Designing a minibinder against a pyridoxamine 5'-phosphate oxidase domain

A surface that mixes aromatic rings, small polar groups and charges poses a chemical problem: a binder must cover the greasy parts without stripping water from polar groups it cannot pair. Our target, a pyridoxamine 5'-phosphate oxidase N-terminal domain-containing protein from Actinomycetes, presents such a surface.

Target sequence: MLEISQANVDFFAEVMPIVIGTKRRNGVVKMDPVWYKYRDGHFWLNTFRGARWLEHLERDQQASLLLIDPKDMTRTVHIEARLVGTTTEGAQEHLSELDERYQMGAHEHLEDQVRVKVQLEPLNVRSTLDWLAENAGKWNTSADQ

Starting binder, a helical design of 63 residues: NHFERMVKQLILALMNGAPRKEIMKMLDEMKEAAKDHKQQLDFAKELEEMYKSGELQKILVDQ

Co-folded model of the target and the binder:
Amino acid sequence: MLEISQANVDFFAEVMPIVIGTKRRNGVVKMDPVWYKYRDGHFWLNTFRGARWLEHLERDQQASLLLIDPKDMTRTVHIEARLVGTTTEGAQEHLSELDERYQMGAHEHLEDQVRVKVQLEPLNVRSTLDWLAENAGKWNTSADQ
Amino acid sequence: NHFERMVKQLILALMNGAPRKEIMKMLDEMKEAAKDHKQQLDFAKELEEMYKSGELQKILVDQ
């Protein structure tokens, strides 16, 4: 299991969309902004059965993930991930958790849409966060500005 | 704070591929801004050394 530093774990608690990159059959990367929660070492996304990025991901199990803090664009996290699995069990509850996290109204239940939880395991994490946290004291001195 | 904003601007310039001449100018400005703050000045000098060696780019940009 990949060990992820506390600076990155704390960042995953901050609310922002994650960009997921998946490969089409012709090799072209498709990028989609999606909602997620980080839990127990995994990224949990939610989508519906038939979503194109999910079909791509199910084919080769490879995903790239990107987070960028829009309020401080030096704070970035790049993740290489693999698909662990998908399930419909608990997917509506997971969608409700995402609605709360992202401060959206409850999704109406669409009778013909099947919600799917998508579990991604991070294989590599590259970020600016540890360096920024380690060095913050070097520019945040108490000297009067 | 002003020095913090200069550090963040340097990082953004690196991420966007700013040429060496521009980066060195920013580092000189940071050293001048920090001239009366020893810890900040030491850090600006450290950043300059890391930039010249390529280590700063490895840490912040290229993985």

All structures and binding effects here are computed, and none is measured. Each round mutates the template, meaning the best binder so far. The first template has no reliably modelled position on the target.

Round 1. E4S and V7A in helix 1, with Q63D at the C-terminus, give a predicted loss. Neither design docks convincingly, so contacts cannot tell us whether the shorter side chains or the relocated negative charge are responsible.

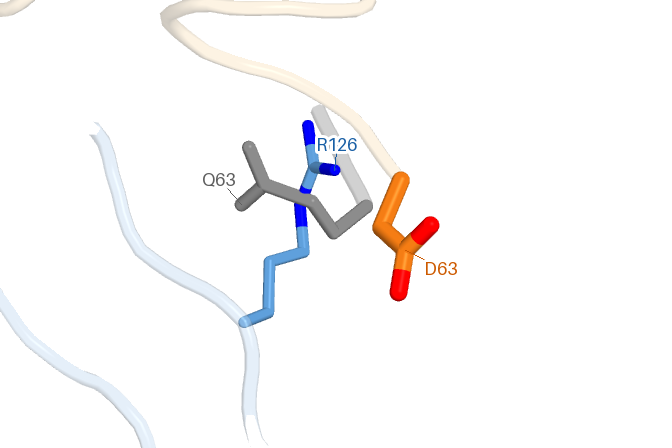
Q63D near target R126, with the old side chain gray, the new one orange and target residues blue. Only one of the repeated predictions is pictured each time, with dashes for its possible hydrogen bonds; the description keeps to bonds found in a majority of the models.

Round 2. For M15S in helix 1 and Q40I in helix 3, the predicted effect is negative. One helix gives up a hydrophobic side chain and the other gains one, but the binder's placement stays too uncertain to suggest a cause.

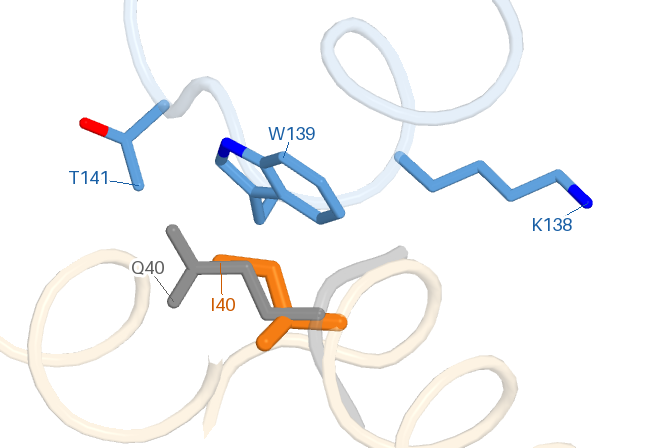
Q40I with target K138, W139 and T141.

Round 3. With K8R and L12G in helix 1, the design is predicted to bind more weakly. Arginine keeps the charge, while glycine removes a side chain and tends to loosen helices. That may be the cost, though there is no dependable interface to inspect.

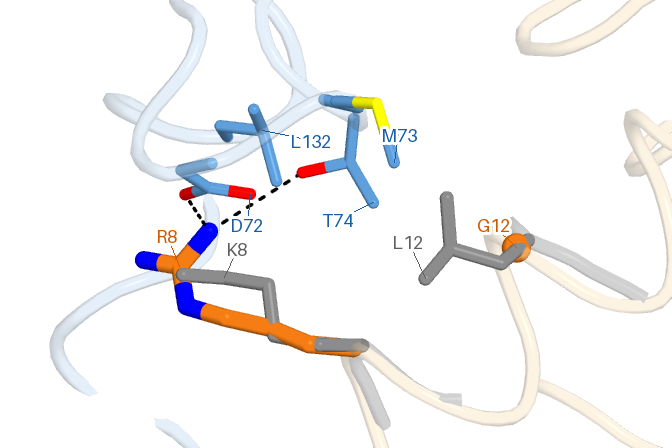
K8R and L12G with target D72, M73, T74 and L132.

Round 4. K8E, F43W and Q63I together bring a predicted loss. They reverse a charge in helix 1, enlarge a ring in helix 3 and make the last residue hydrophobic. No settled binding mode emerges to explain the result.

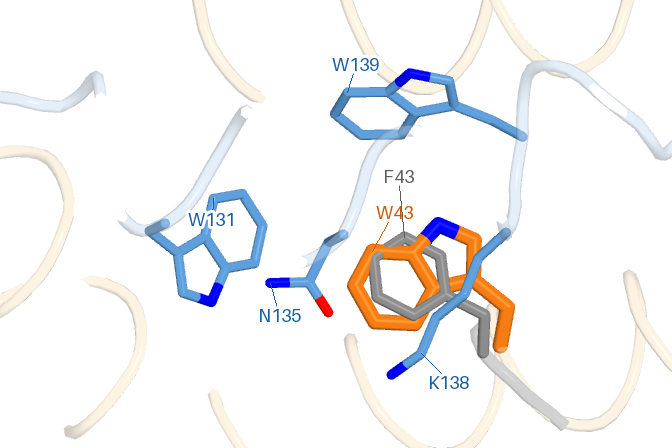
F43W with target W131, N135, K138 and W139.

Round 5. F3N in helix 1, K21E in helix 2 and Q63Y leave predicted binding about the same. An aromatic ring disappears near one end of the chain and another appears at the other, yet the docking remains unresolved. The starting design is still the template.

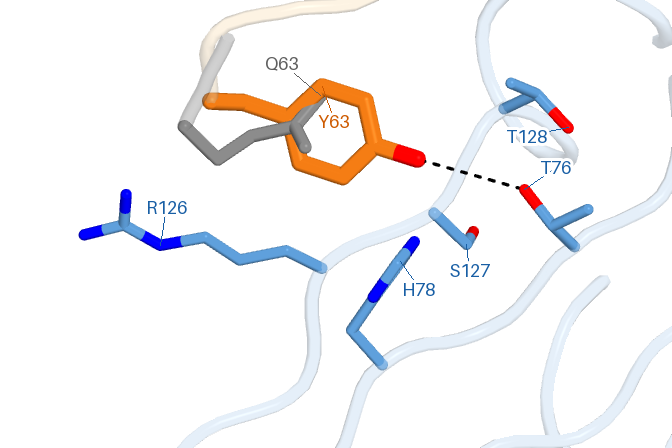
Q63Y with target H78, R126, S127 and T128.

Round 6. The predicted effect of N1P, K8G and Q63K is negative. Both terminal residues lose their side-chain amides, and helix 1 takes a flexible glycine. A less stable helix is plausible, but no trustworthy contacts support an explanation.

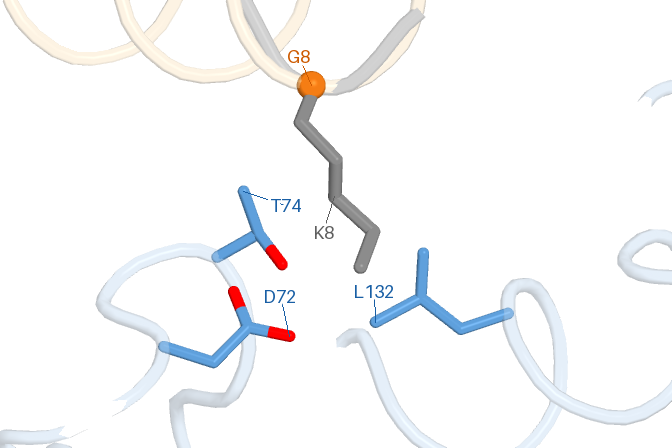
K8G with target D72, T74 and L132.

Round 7. M15R, Q39I and Q63Y produce a large predicted gain. The binder now takes a defined position. In helix 1, R15 hydrogen-bonds to target T128 and the backbone of target T74, using donor groups that methionine lacks. In helix 3, I39 rests against target K138, whose long side chain offers hydrocarbon surface. At the C-terminus, Y63 hydrogen-bonds to target H78 and lies against H78, R126, S127 and T128, a polar patch suited to a flat ring with a hydroxyl.

Q63Y brings no predicted gain with its round 5 partners, so it probably depends on its context, and no single mutation can take the credit. All three enter the template.

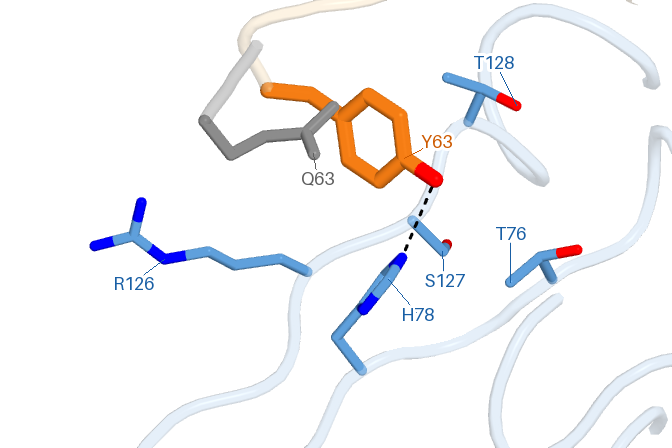
Q63Y with target T76, H78 and R126 to T128.

Round 8. With E4Q, R15K and Y63K, the design is predicted to bind far more weakly. The defined docking is gone. In the template, E4 touches target W139, while R15 and Y63 both reach target T128. Lysine keeps the charge at 15 but likely replaces neither arginine's branched donor group nor tyrosine's ring.

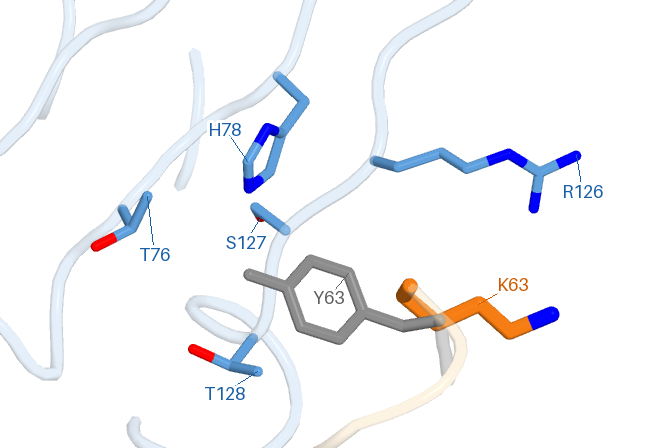
Y63K with target H78, R126, S127 and T128.

Round 9. N1L and E4A are roughly neutral for predicted binding. Leucine gives up the hydrogen bond from binder N1 to the backbone of target W139, while alanine touches W139 as glutamate does. Neither that bond nor the charge at position 4 appears essential.

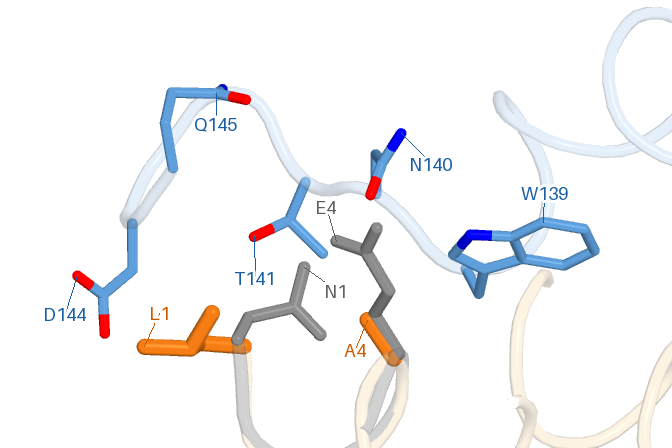
N1L and E4A with target W139, N140 and T141.

Round 10. L47V and Y63E cause a large predicted loss. The binder can no longer be placed reliably. L47 in helix 3 of the template meets target W131, which the shorter valine may struggle to reach. Glutamate at 63 might seem a match for target R126, but it lacks the ring that covers this residue and H78. Either mutation could be responsible.

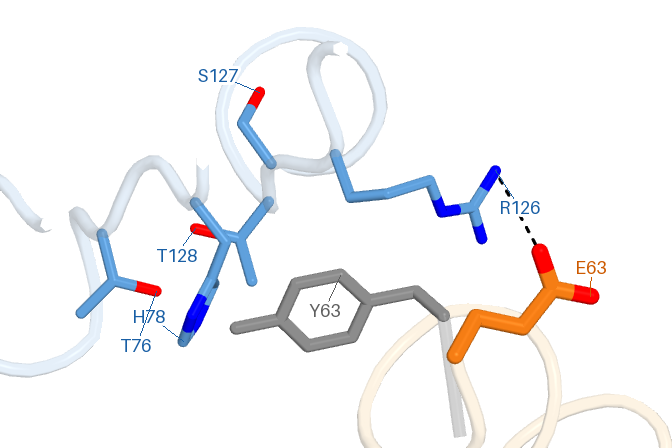
Y63E with target H78, R126, S127 and T128.

Round 11. H2L in helix 1 and M50K in helix 3 yield a design predicted to bind more tightly. Neither position holds a lasting target contact before or after, so the interface does not explain this. Leucine may favor the helix, and lysine may suit solvent better than methionine. Both are carried forward.

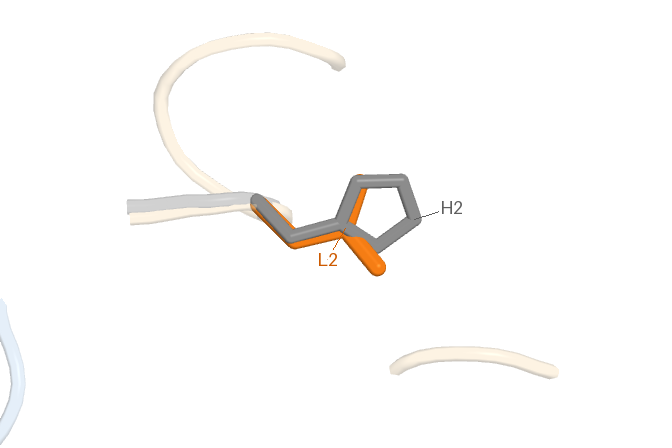
H2L, with no target residue close enough to draw.

Round 12. N1S and F3N make little difference to predicted binding. Binder F3's packing against target W139 dwindles to a glancing touch, and position 1 shifts its hydrogen bond from the W139 backbone to target N140. Binder L2 now lies against W139, and L2 and E4 form backbone hydrogen bonds with N140, while the salt bridge from binder E46 to target K138 breaks. These changes seem to cancel, and the template stays.

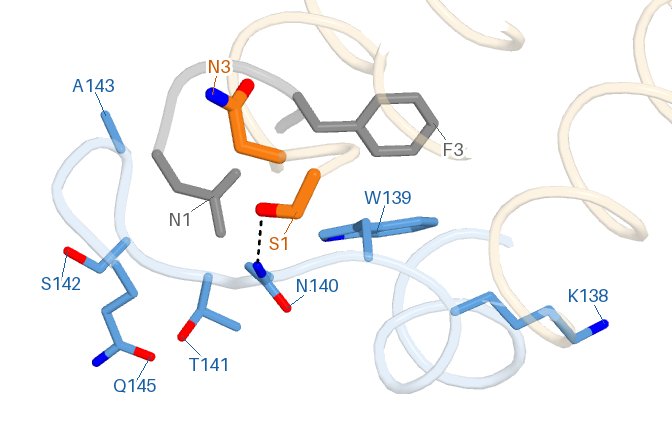
F3N and N1S with target W139, N140, S142 and A143.

Round 13. For H37M in a loop and I59V in helix 4, the predicted effect is negative. Position 37 loses only a faint contact with target Q145. Valine still meets target W131 but is a carbon smaller, so thinner coverage of that ring is a possible cause, though the pair is not separated.

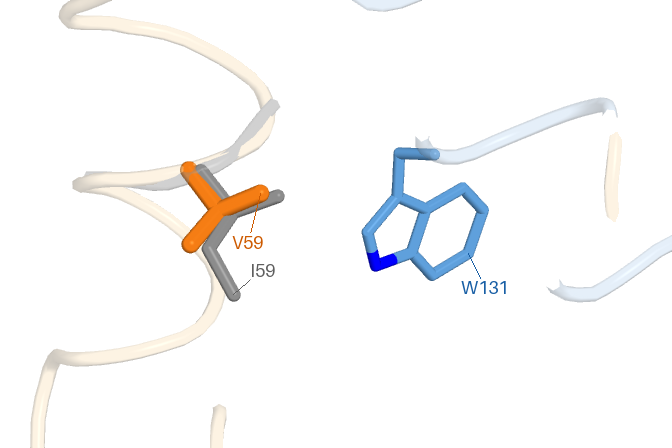
I59V with target W131.

Round 14. K21E in helix 2 and L41S in helix 3 have a positive predicted effect. Neither the old nor the new residues engage the target steadily, leaving contacts uninformative. Reversing a charge and removing a hydrophobic side chain may act through the binder's own fold or surface. Both mutations join the template.

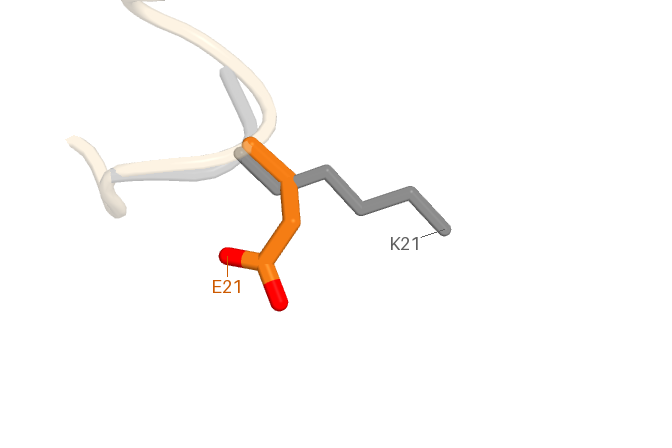
K21E, with no target residue close enough to draw.

Round 15. N1S and F3N, applied to the updated template, leave predicted binding essentially level. S1 hydrogen-bonds to target N140, and position 3 moves from target W139 to A143. As in round 12, binder L2 covers W139, L2 and E4 pair with the N140 backbone, and E46 loses target K138. The N-terminus seems to have alternative arrangements of similar worth. The template is unchanged.

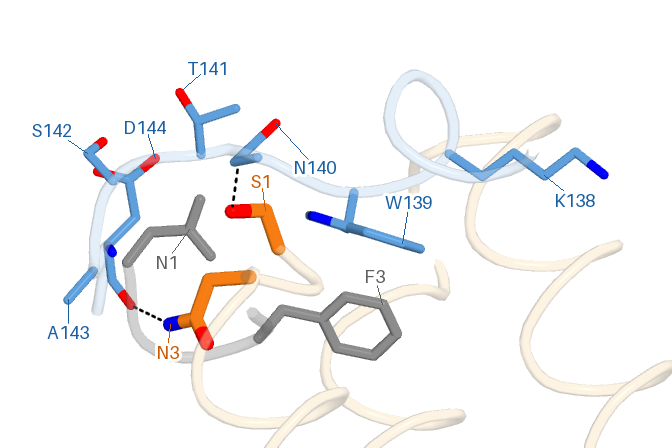
F3N and N1S with target K138, W139, N140 and A143.

Round 16. F3Y, I39G and Y63Q lead to a large predicted loss. Tyrosine at 3 preserves the packing against target W139, but glycine at 39 only grazes target K138. Glutamine at 63 loses the hydrogen bond to target H78 and merely brushes R126. The damage probably lies at 39, 63 or both, and a new hydrogen bond from binder R15 to the target M73 backbone does not offset it.

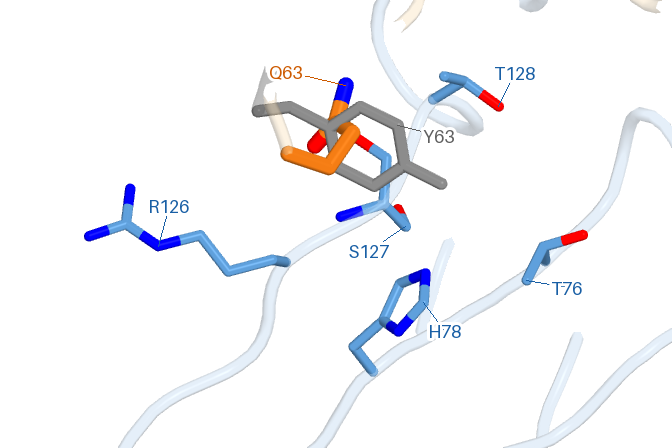
Y63Q with target H78, R126, S127 and T128.

Round 17. With V7W, K8Y and L12F in helix 1, the binder is predicted to bind much more weakly. W7 reaches target W131 as well as W139. Y8 replaces a salt bridge to target D72 with a hydrogen bond, and F12 loses leucine's contact with target M73 and T74.

Elsewhere, binder F43 leaves target N135, L47 leaves W131, and N1 loses its bond to W139, although binder E4 gains contact with target N140 and Y63 bonds to T76. The bulky rings probably disturb the fit of neighboring side chains.

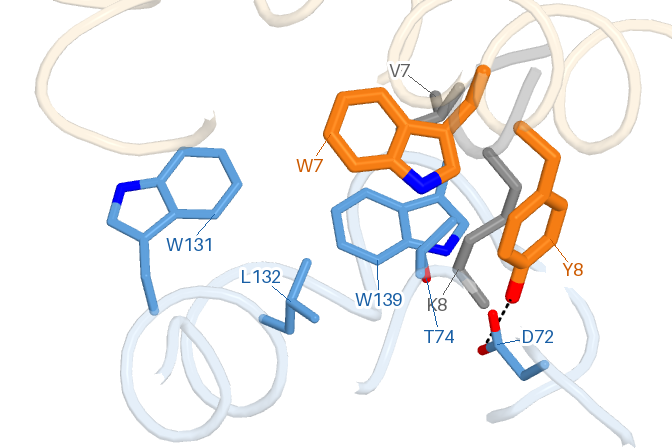
K8Y and V7W with target D72, T74, W131 and W139.

Round 18. F3N and R20E give no appreciable predicted change. Position 20 in helix 2 has no persistent target contact in either form. N3 only skims target W139, but binder L2 again covers that ring and bonds to the target N140 backbone. Binder N1 trades its W139 hydrogen bond for packing against N140, and E46 loses its salt bridge to target K138. Compensation again seems likely, and neither mutation is kept.

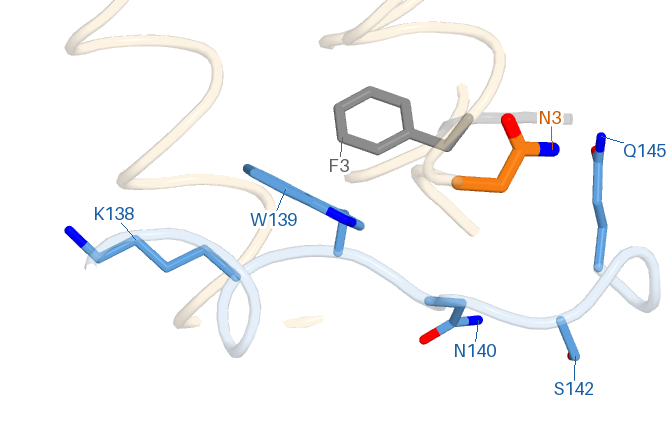
F3N with target W139, N140, S142 and Q145.

The best design overall is the round 14 template, carrying H2L, M15R, K21E, Q39I, L41S, M50K and Q63Y. It has a confidently modelled interface and is predicted to bind far more tightly than the start.

Final sequence: NLFERMVKQLILALRNGAPREEIMKMLDEMKEAAKDHKIQSDFAKELEEKYKSGELQKILVDY

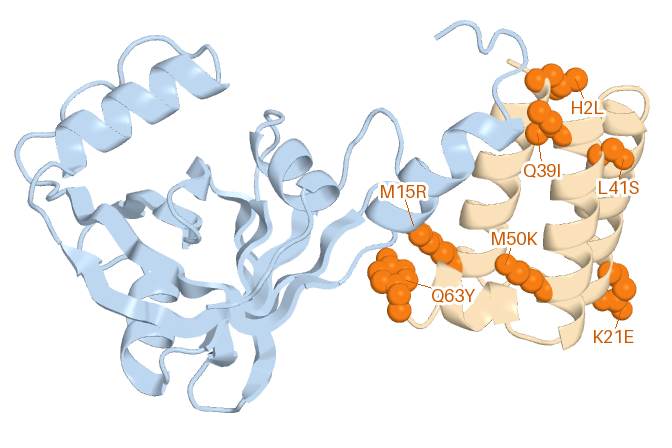
The final complex, with the target pale blue, the binder pale orange and side chains that differ from the start as orange spheres.

What does this target want? The predictions favor hydrophobic cover for its tryptophans: binder F43, L47, I59 and L60 on target W131, and binder F3, V7 and F43 on target W139. At the target's D72 to T74 loop, they favor a positive K8 beside aliphatic I11 and L12. Target K138 takes nonpolar packing from binder I39 and a salt bridge from E46, though that bridge appears exchangeable for other contacts.

Around target T128 and H78, the predictions favor arginine's hydrogen-bond donors at binder position 15 and tyrosine's ring and hydroxyl at 63. Every replacement of Y63 accompanies a large predicted loss, although always alongside other mutations. Binder positions 1, 3 and 4 tolerate some change, and positions outside the interface are worth exploring. The predictions argue against removing Y63, shrinking the side chains at 39, 47 or 59, and crowding positions 7, 8 and 12 with aromatic rings all at once.